User: The target is a sulfurtransferase from a Flammeovirgaceae bacterium, possibly just one domain of it: MKEIQDLIKSGSIIIDVRSNEEFREGHVSSSVNIPLNEVVNRIDEFKSIEQPFLLCCLSGHRSEQASEYLQSMNIECVNAGGWQQLQSWLSDHSD

The starting binder is a nanobody: EVQLVESGGGLVQAGGSLRLSCVASGITISDEDLAWYRQPPGNERDWVATITENVKLYADSVKGRFTVSRDNAKNTLYLQMNSLEPEDTATYYCWDDDYDIWGQGTLVTVSS

Computed backbone of the complex, before any changes:
Amino acid sequence: MKEIQDLIKSGSIIIDVRSNEEFREGHVSSSVNIPLNEVVNRIDEFKSIEQPFLLCCLSGHRSEQASEYLQSMNIECVNAGGWQQLQSWLSDHSD
Amino acid sequence: EVQLVESGGGLVQAGGSLRLSCVASGITISDEDLAWYRQPPGNERDWVATITENVKLYADSVKGRFTVSRDNAKNTLYLQMNSLEPEDTATYYCWDDDYDIWGQGTLVTVSS
């Protein structure tokens, strides 16, 4: 079992599934935004992203839903929870 | 203020069907991402289905058997459950993304 921190250290891509509007107001600087309501229609993009990748949102619920759906499609990904907690960790470990 | 109320649960034989309802007040459901979760006896809540503006998402365990939908005129979210199995026995909750609120739940018991 890999911890979320180990995946970040190895350079795993972070996908933020919040709305475009939420993302514009603040996000993990290295993250890519694919809103939850676009996940099904943009499945080919997820298949092209290096796996495993991380998913985040505001509270972890949307990213849980997205990760479970993508995993059912045999796409390896992990729910990383809330973006603000993730951003805080990255700031503490950016050195 | 903002409230979600589930109904439609009950006792049903395996192979049967039920439709659950979640009536919202204080919000307009057409503007919301909404989800169904369930909590089997003695276990944590598990995600079941999500409806957004553009898409519907389902957990693998219910795909093909359950359908989420909404009726904007009635401000109501639905879960149509077909081909029910004893493993579907749980208290079912609706959830609203923006307010991070839950309904009180409706119990579904599937007998063999």

Which site are we looking at?

Model: A mostly helical surface of the target, made of Leu36, Asn37, Val40, Asn41, His61, Arg62, Glu64, Gln65, Glu68, Tyr69, Ser72 and Met73, plus Ser59 in a loop. All structures and outcomes here come from computation, not from laboratory measurement. Numbering runs sequentially along each chain, without an antibody scheme.

Each trial mutates the template, meaning the best binder so far, and is compared with it. The first template is the starting nanobody, which the prediction cannot place reliably on the target.

User: Is D100Y, in CDR3, a predicted improvement over the template?

Model: No, it's a predicted step backward. A small acid becomes a large aromatic, but neither version docks convincingly, so there are no contacts to explain the drop.

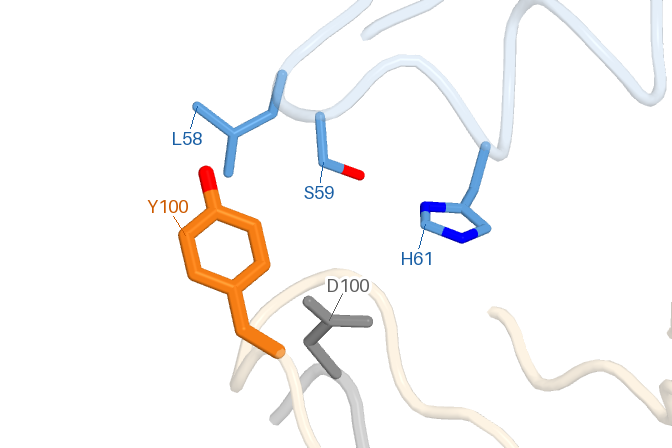
D100Y near target Leu58, Ser59 and His61, with the old side chain gray, the new one orange and target residues blue. In every panel, a dashed line is a polar contact in that particular model; the text follows the consensus of the predictions, so the two can differ.

User: Is T50N with Y58N, both in CDR2, worth pursuing?

Model: No, it's predicted to bind worse. Asparagines replace a branched hydroxyl side chain and an aromatic ring, and the binder's placement stays uncertain.

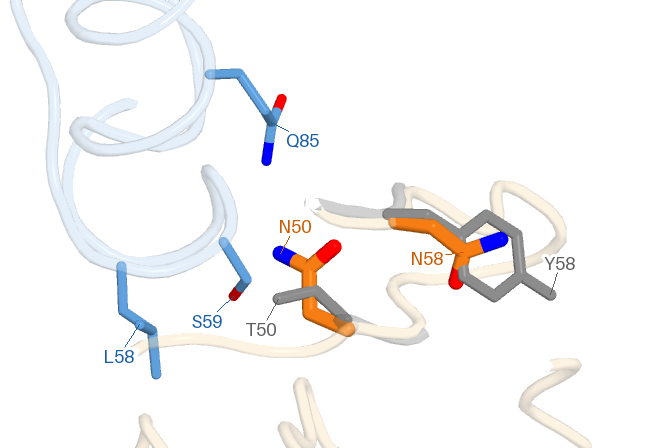
T50N and Y58N near target Leu58, Ser59 and Gln85, with the old binder laid onto the new pose.

User: Would N54Y with V55E hurt the binder's modelled grip?

Model: Yes, it's expected to weaken binding. CDR2 gains a ring and a negative charge without finding a definite position on the target.

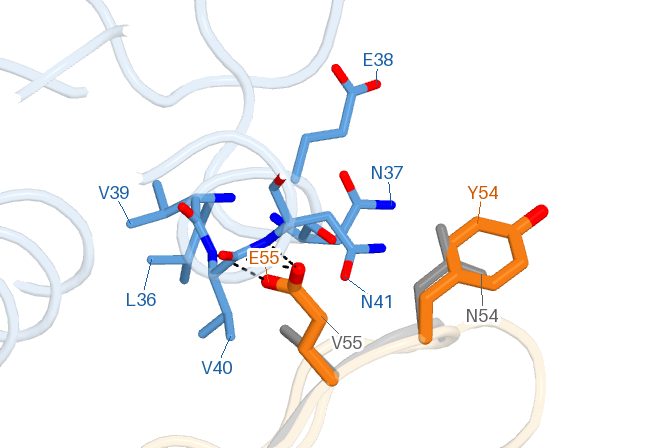
N54Y and V55E near target Leu36, Asn37, Glu38, Val39, Val40 and Asn41.

User: Does D97W in CDR3 improve on the template?

Model: No, it's a step back in the prediction. Tryptophan offers far more nonpolar surface than aspartate, but no dependable interface emerges.

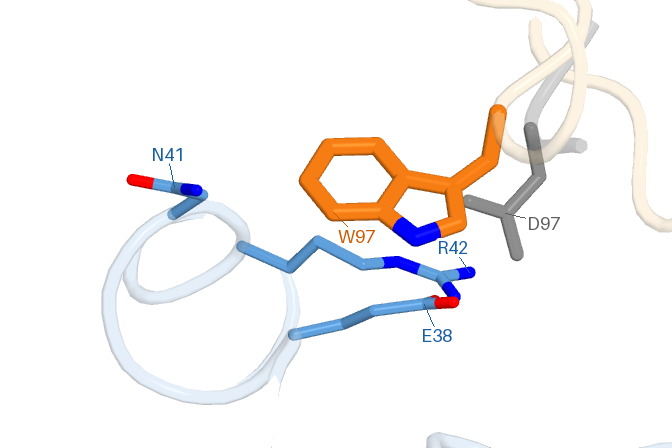
D97W near target Glu38, Asn41 and Arg42, with the old binder superposed on the new pose.

User: Is T50V with Y58R worth following up?

Model: No, its computed binding is worse. Valine keeps threonine's shape without the hydroxyl, and arginine adds positive charge. With the pose unresolved, I can't separate their effects.

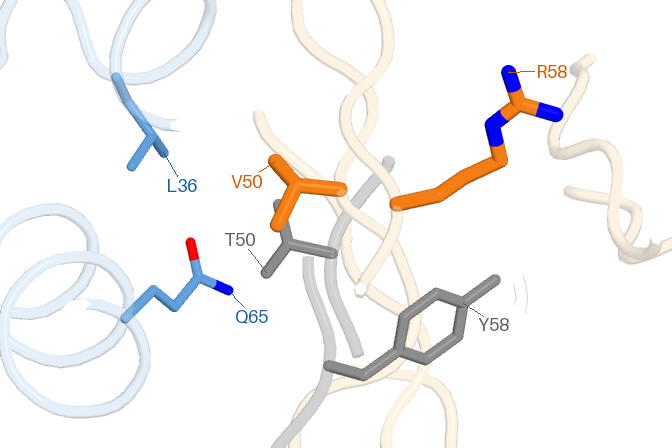
T50V and Y58R near target Leu36 and Gln65.

User: Would D33G in CDR1 with V55L in CDR2 cost any predicted grip?

Model: Yes, binding is expected to weaken. One mutation removes an acidic side chain and the other enlarges a hydrophobic one, and docking remains ambiguous.

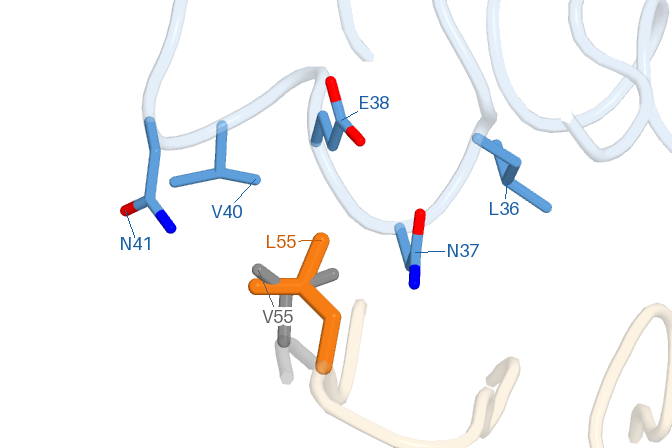
V55L near target Leu36, Asn37, Glu38, Val40 and Asn41.

User: Is L57R an improvement?

Model: No, it's modelled as a setback. A hydrophobic CDR2 residue becomes long and charged, with no trustworthy contacts before or after.

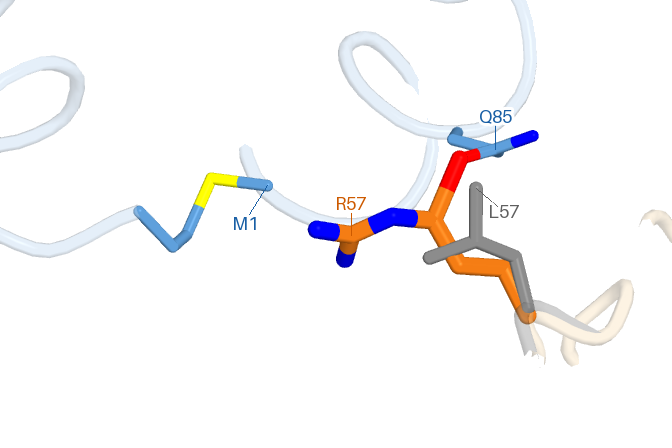
L57R near target Met1 and Gln85, with the old binder laid onto the new pose.

User: Is D97Q worth pursuing?

Model: No, it's predicted to bind less well. The side chain stays polar but grows longer and loses its charge, and the binder still doesn't settle.

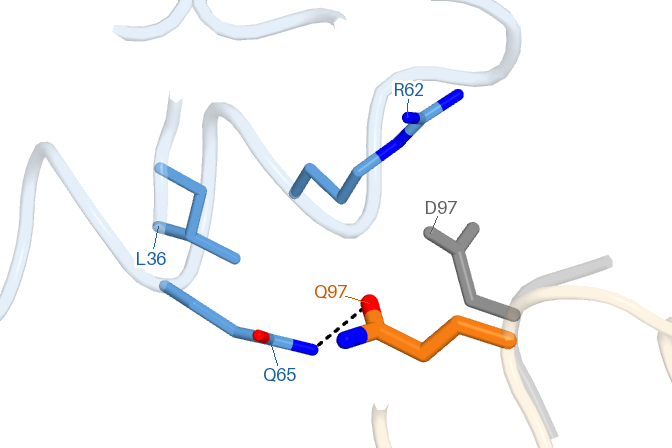
D97Q near target Leu36, Arg62 and Gln65.

User: Would T50Q with E53Y loosen the modelled hold?

Model: Yes, weaker binding is expected. Both CDR2 side chains get bigger and an acid disappears, but the geometry is too uncertain to say what matters.

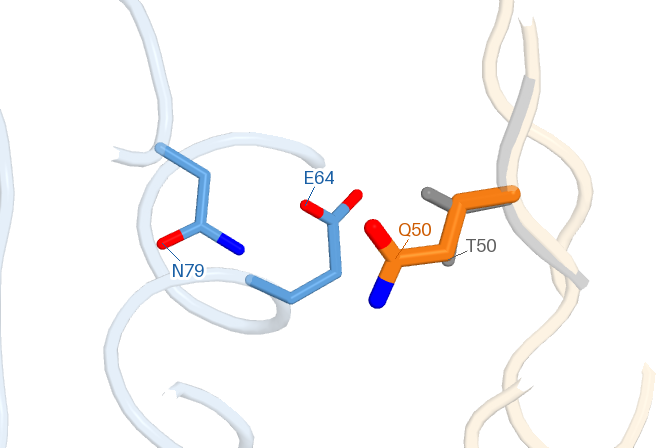
T50Q near target Glu64 and Asn79, with the old binder superposed on the new pose.

User: Does T50N with D97A beat the template?

Model: No, the prediction puts it behind. An amide in CDR2 and a side chain trimmed to a methyl in CDR3 leave the binder without a clear pose.

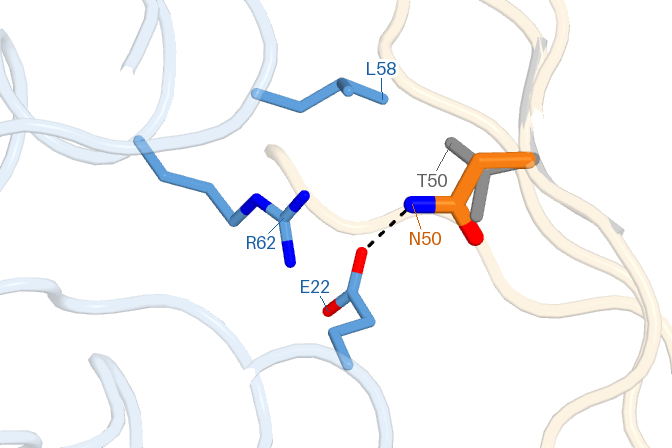
T50N near target Glu22, Leu58 and Arg62, with the old binder laid onto the new pose.

User: Is L57H with D97E worth taking further?

Model: No, it's computed to bind worse. Leucine becomes a polar ring and the CDR3 acid lengthens, again without reliable contacts to interpret.

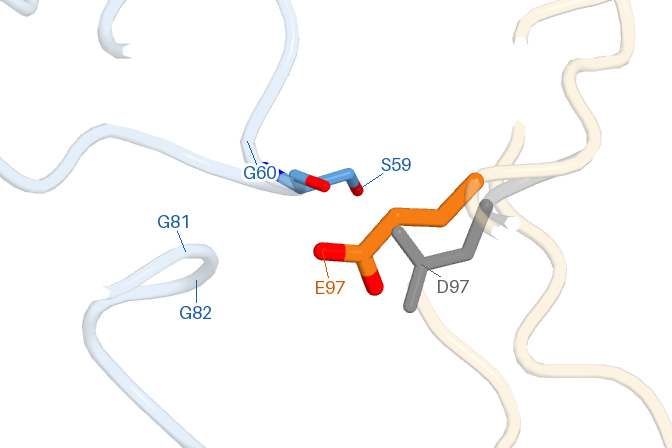
D97E near target Ser59, Gly60, Gly81 and Gly82, with the old binder superposed on the new pose.

User: Would N54G in CDR2 with D98E in CDR3 hurt the predicted grip?

Model: No, it's expected to improve it, and this variant becomes the template. The binder now adopts a credible pose, yet neither its Gly54 nor its Glu98 touches the target consistently, so their contacts don't explain the gain. Glycine may let CDR2 turn more easily, but the credit belongs to the pair.

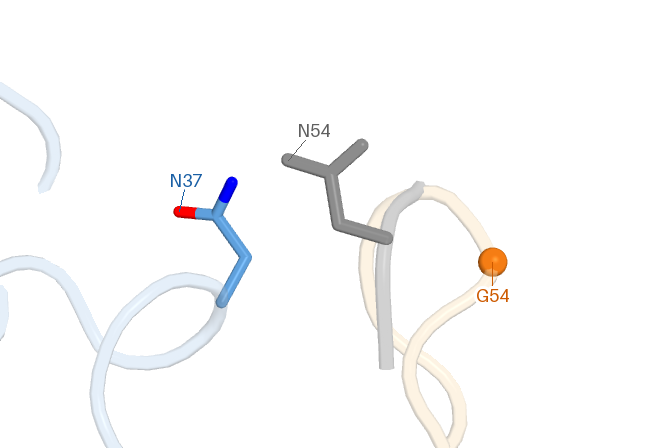
N54G near target Asn37.

User: Is T50A with T52P an improvement over this template?

Model: No, it's a predicted step backward. In the template, binder Thr50 lies against target Gln65 and hydrogen-bonds to it, while binder Thr52 rests on target Leu36 and Asn37. After the mutations, the pose becomes uncertain. Alanine has no hydroxyl for that bond and proline constrains the backbone, so either could be responsible.

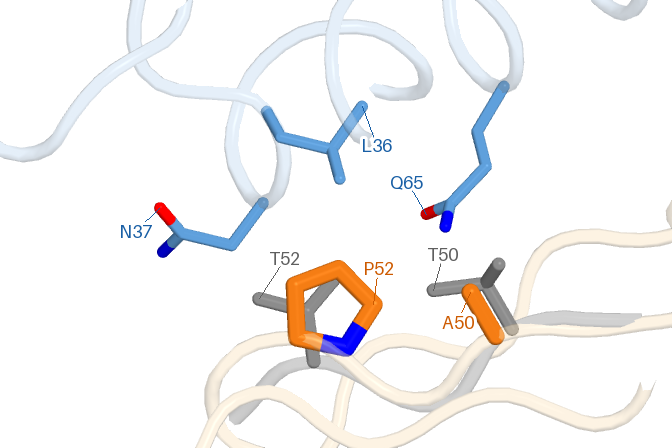
T50A and T52P near target Leu36, Asn37 and Gln65.

User: Is T52G on its own worth pursuing?

Model: No, it's predicted to bind far worse. Glycine removes the side chain that sits against target Leu36 and Asn37, and the binder no longer docks reliably. Threonine's methyl and hydroxyl plausibly suit that mixed nonpolar and polar patch, and its branching may also steady CDR2.

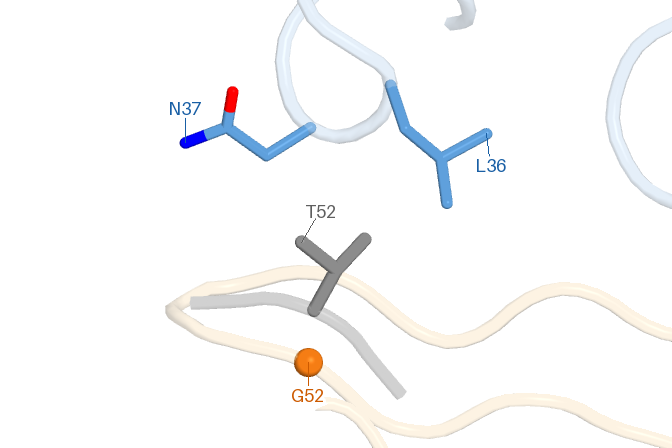
T52G near target Leu36 and Asn37.

User: Would D97L hurt the modelled grip?

Model: Yes, it's expected to weaken binding sharply. Binder Asp97 lies against target Arg62 and forms a salt bridge with it, and with leucine the defined pose is gone. Leucine is similarly branched but has neither charge nor side-chain hydrogen bonding, which suggests the arginine needs a polar partner.

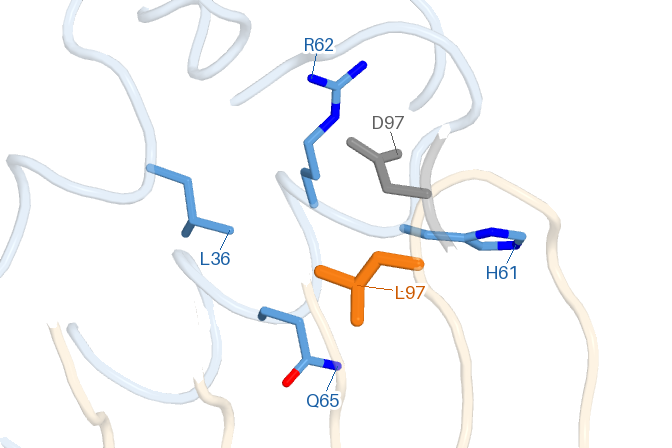
D97L near target Leu36, His61, Arg62 and Gln65.

User: Is D33I an improvement?

Model: Yes, a large predicted improvement, and it becomes the template. Binder Asp33 only grazes target Arg62, whereas Ile33 packs against target Leu36. The likely benefit is that a poorly engaged charge gives way to a side chain that covers a hydrophobic spot. Binder Glu53 loses its contact with target Asn37, and the design comes out ahead regardless.

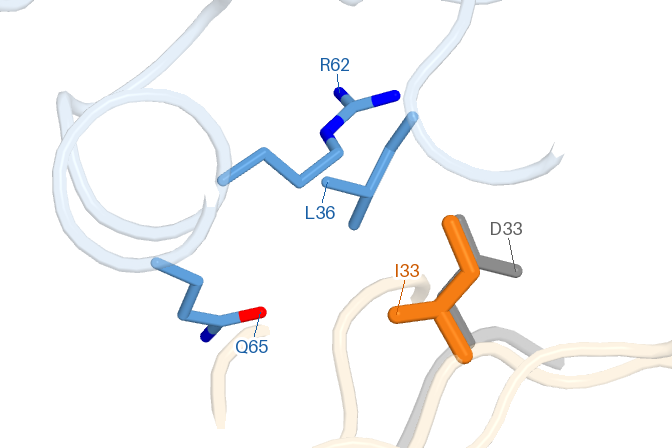
D33I near target Leu36, Arg62 and Gln65.

User: Is Y58S with D97N worth pursuing?

Model: Not for binding, which is predicted to be about unchanged, so the template stays. Binder position 58 only brushes target Tyr69 as either tyrosine or serine. Binder Asn97 stays against target Arg62, with a hydrogen bond in place of the salt bridge. A short polar group may therefore be enough there, though the accompanying mutation could mask an effect.

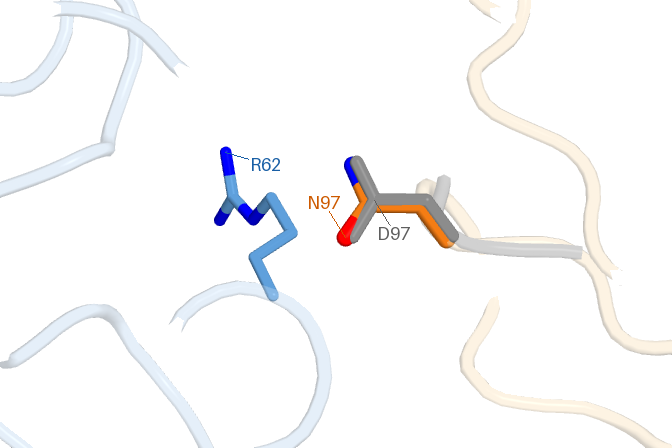
D97N beside target Arg62.

User: Would I33E hurt the predicted grip?

Model: Yes, it's expected to weaken binding greatly. Binder Ile33 nestles against target Leu36, but glutamate makes only glancing contact with that leucine and with target Arg62. Binder Thr52 also slips off the leucine. Binder Glu53 gains packing and a hydrogen bond with target Asn37, which doesn't compensate. Both acids fare much worse than isoleucine at position 33, suggesting that covering the leucine matters more than offering the arginine another charge.

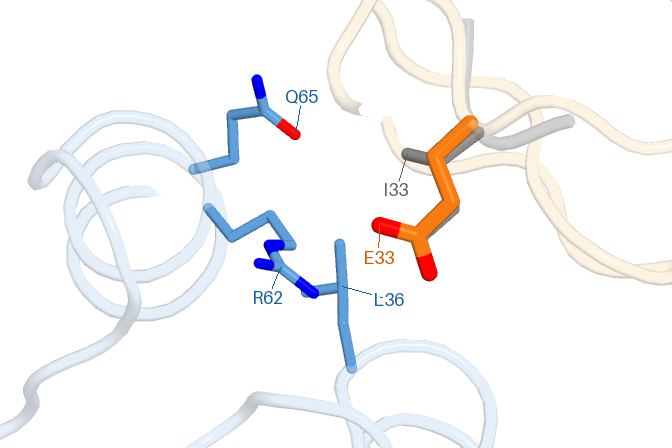
I33E near target Leu36, Arg62 and Gln65.

User: Is E32K in CDR1 with K56T in CDR2 an improvement?

Model: Yes, a predicted improvement, and both are carried forward. Binder position 32 has no lasting contact with the target before or after, and position 56 just skims target Val40 either way. The contacts don't account for the gain. Altered charge distribution or loop shape might, but neither mutation is tried alone.

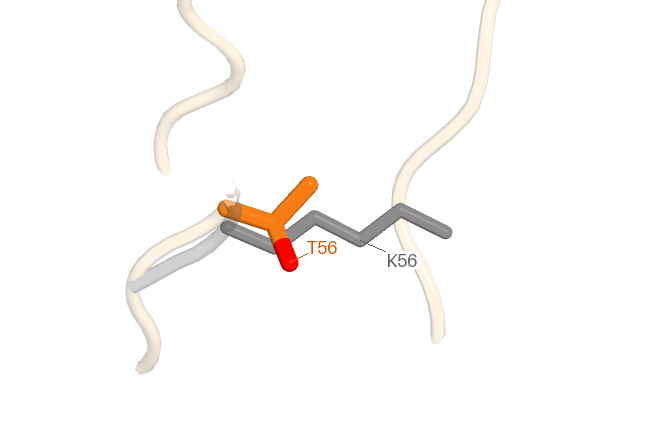
K56T, with no target residue close enough to be drawn.

User: Which design is best overall?

Model: That last variant, which carries E32K, D33I, N54G, K56T and D98E. It is predicted to bind far better than the start, with a confidently modelled interface.

Its sequence is: EVQLVESGGGLVQAGGSLRLSCVASGITISDKILAWYRQPPGNERDWVATITEGVTLYADSVKGRFTVSRDNAKNTLYLQMNSLEPEDTATYYCWDDEYDIWGQGTLVTVSS

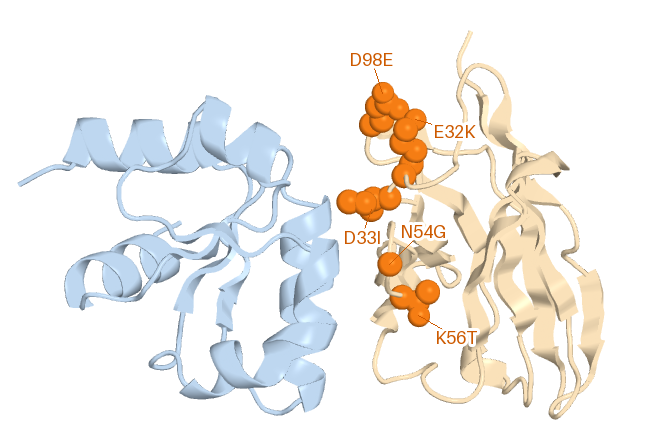
The whole final complex, with the target pale blue, the binder pale orange and the side chains that differ from the start as orange spheres.

User: So what does this target want from a binder?

Model: The predictions favor hydrophobic cover around target Leu36 and Val40, with polar partners alongside. Binder Ile33 packs against target Leu36 and Arg62, and binder Thr52 against target Leu36 and Asn37. Binder Val55 meets target Asn37 and Val40, while binder Leu57 spans target Leu36, Val40 and Tyr69.

On the polar side, they favor a short side chain at binder position 97 facing target Arg62: aspartate for a salt bridge, or possibly asparagine. Binder Thr50 supplies a hydrogen bond to target Gln65, though it is only ever mutated alongside another residue.

The rest of CDR3 and the framework complete the modelled interface. Target His61 takes a hydrogen bond from binder Asp100 and packing from binder Trp95 and Trp102. Binder Tyr37 hydrogen-bonds to target Glu64 and Gln65, and binder Trp47 lies across target Gln65, Glu68 and Tyr69. Target Ser72 touches binder Asp60 and hydrogen-bonds to binder Lys63. Of these binder residues, only Asp100 is mutated in any trial, so their importance is largely inferred from the structure.

The predictions favor keeping the binder pairs Gly54 with Glu98 and Lys32 with Thr56, although their contacts don't show why. They argue most strongly against an acid at binder position 33, glycine at 52 and leucine at 97.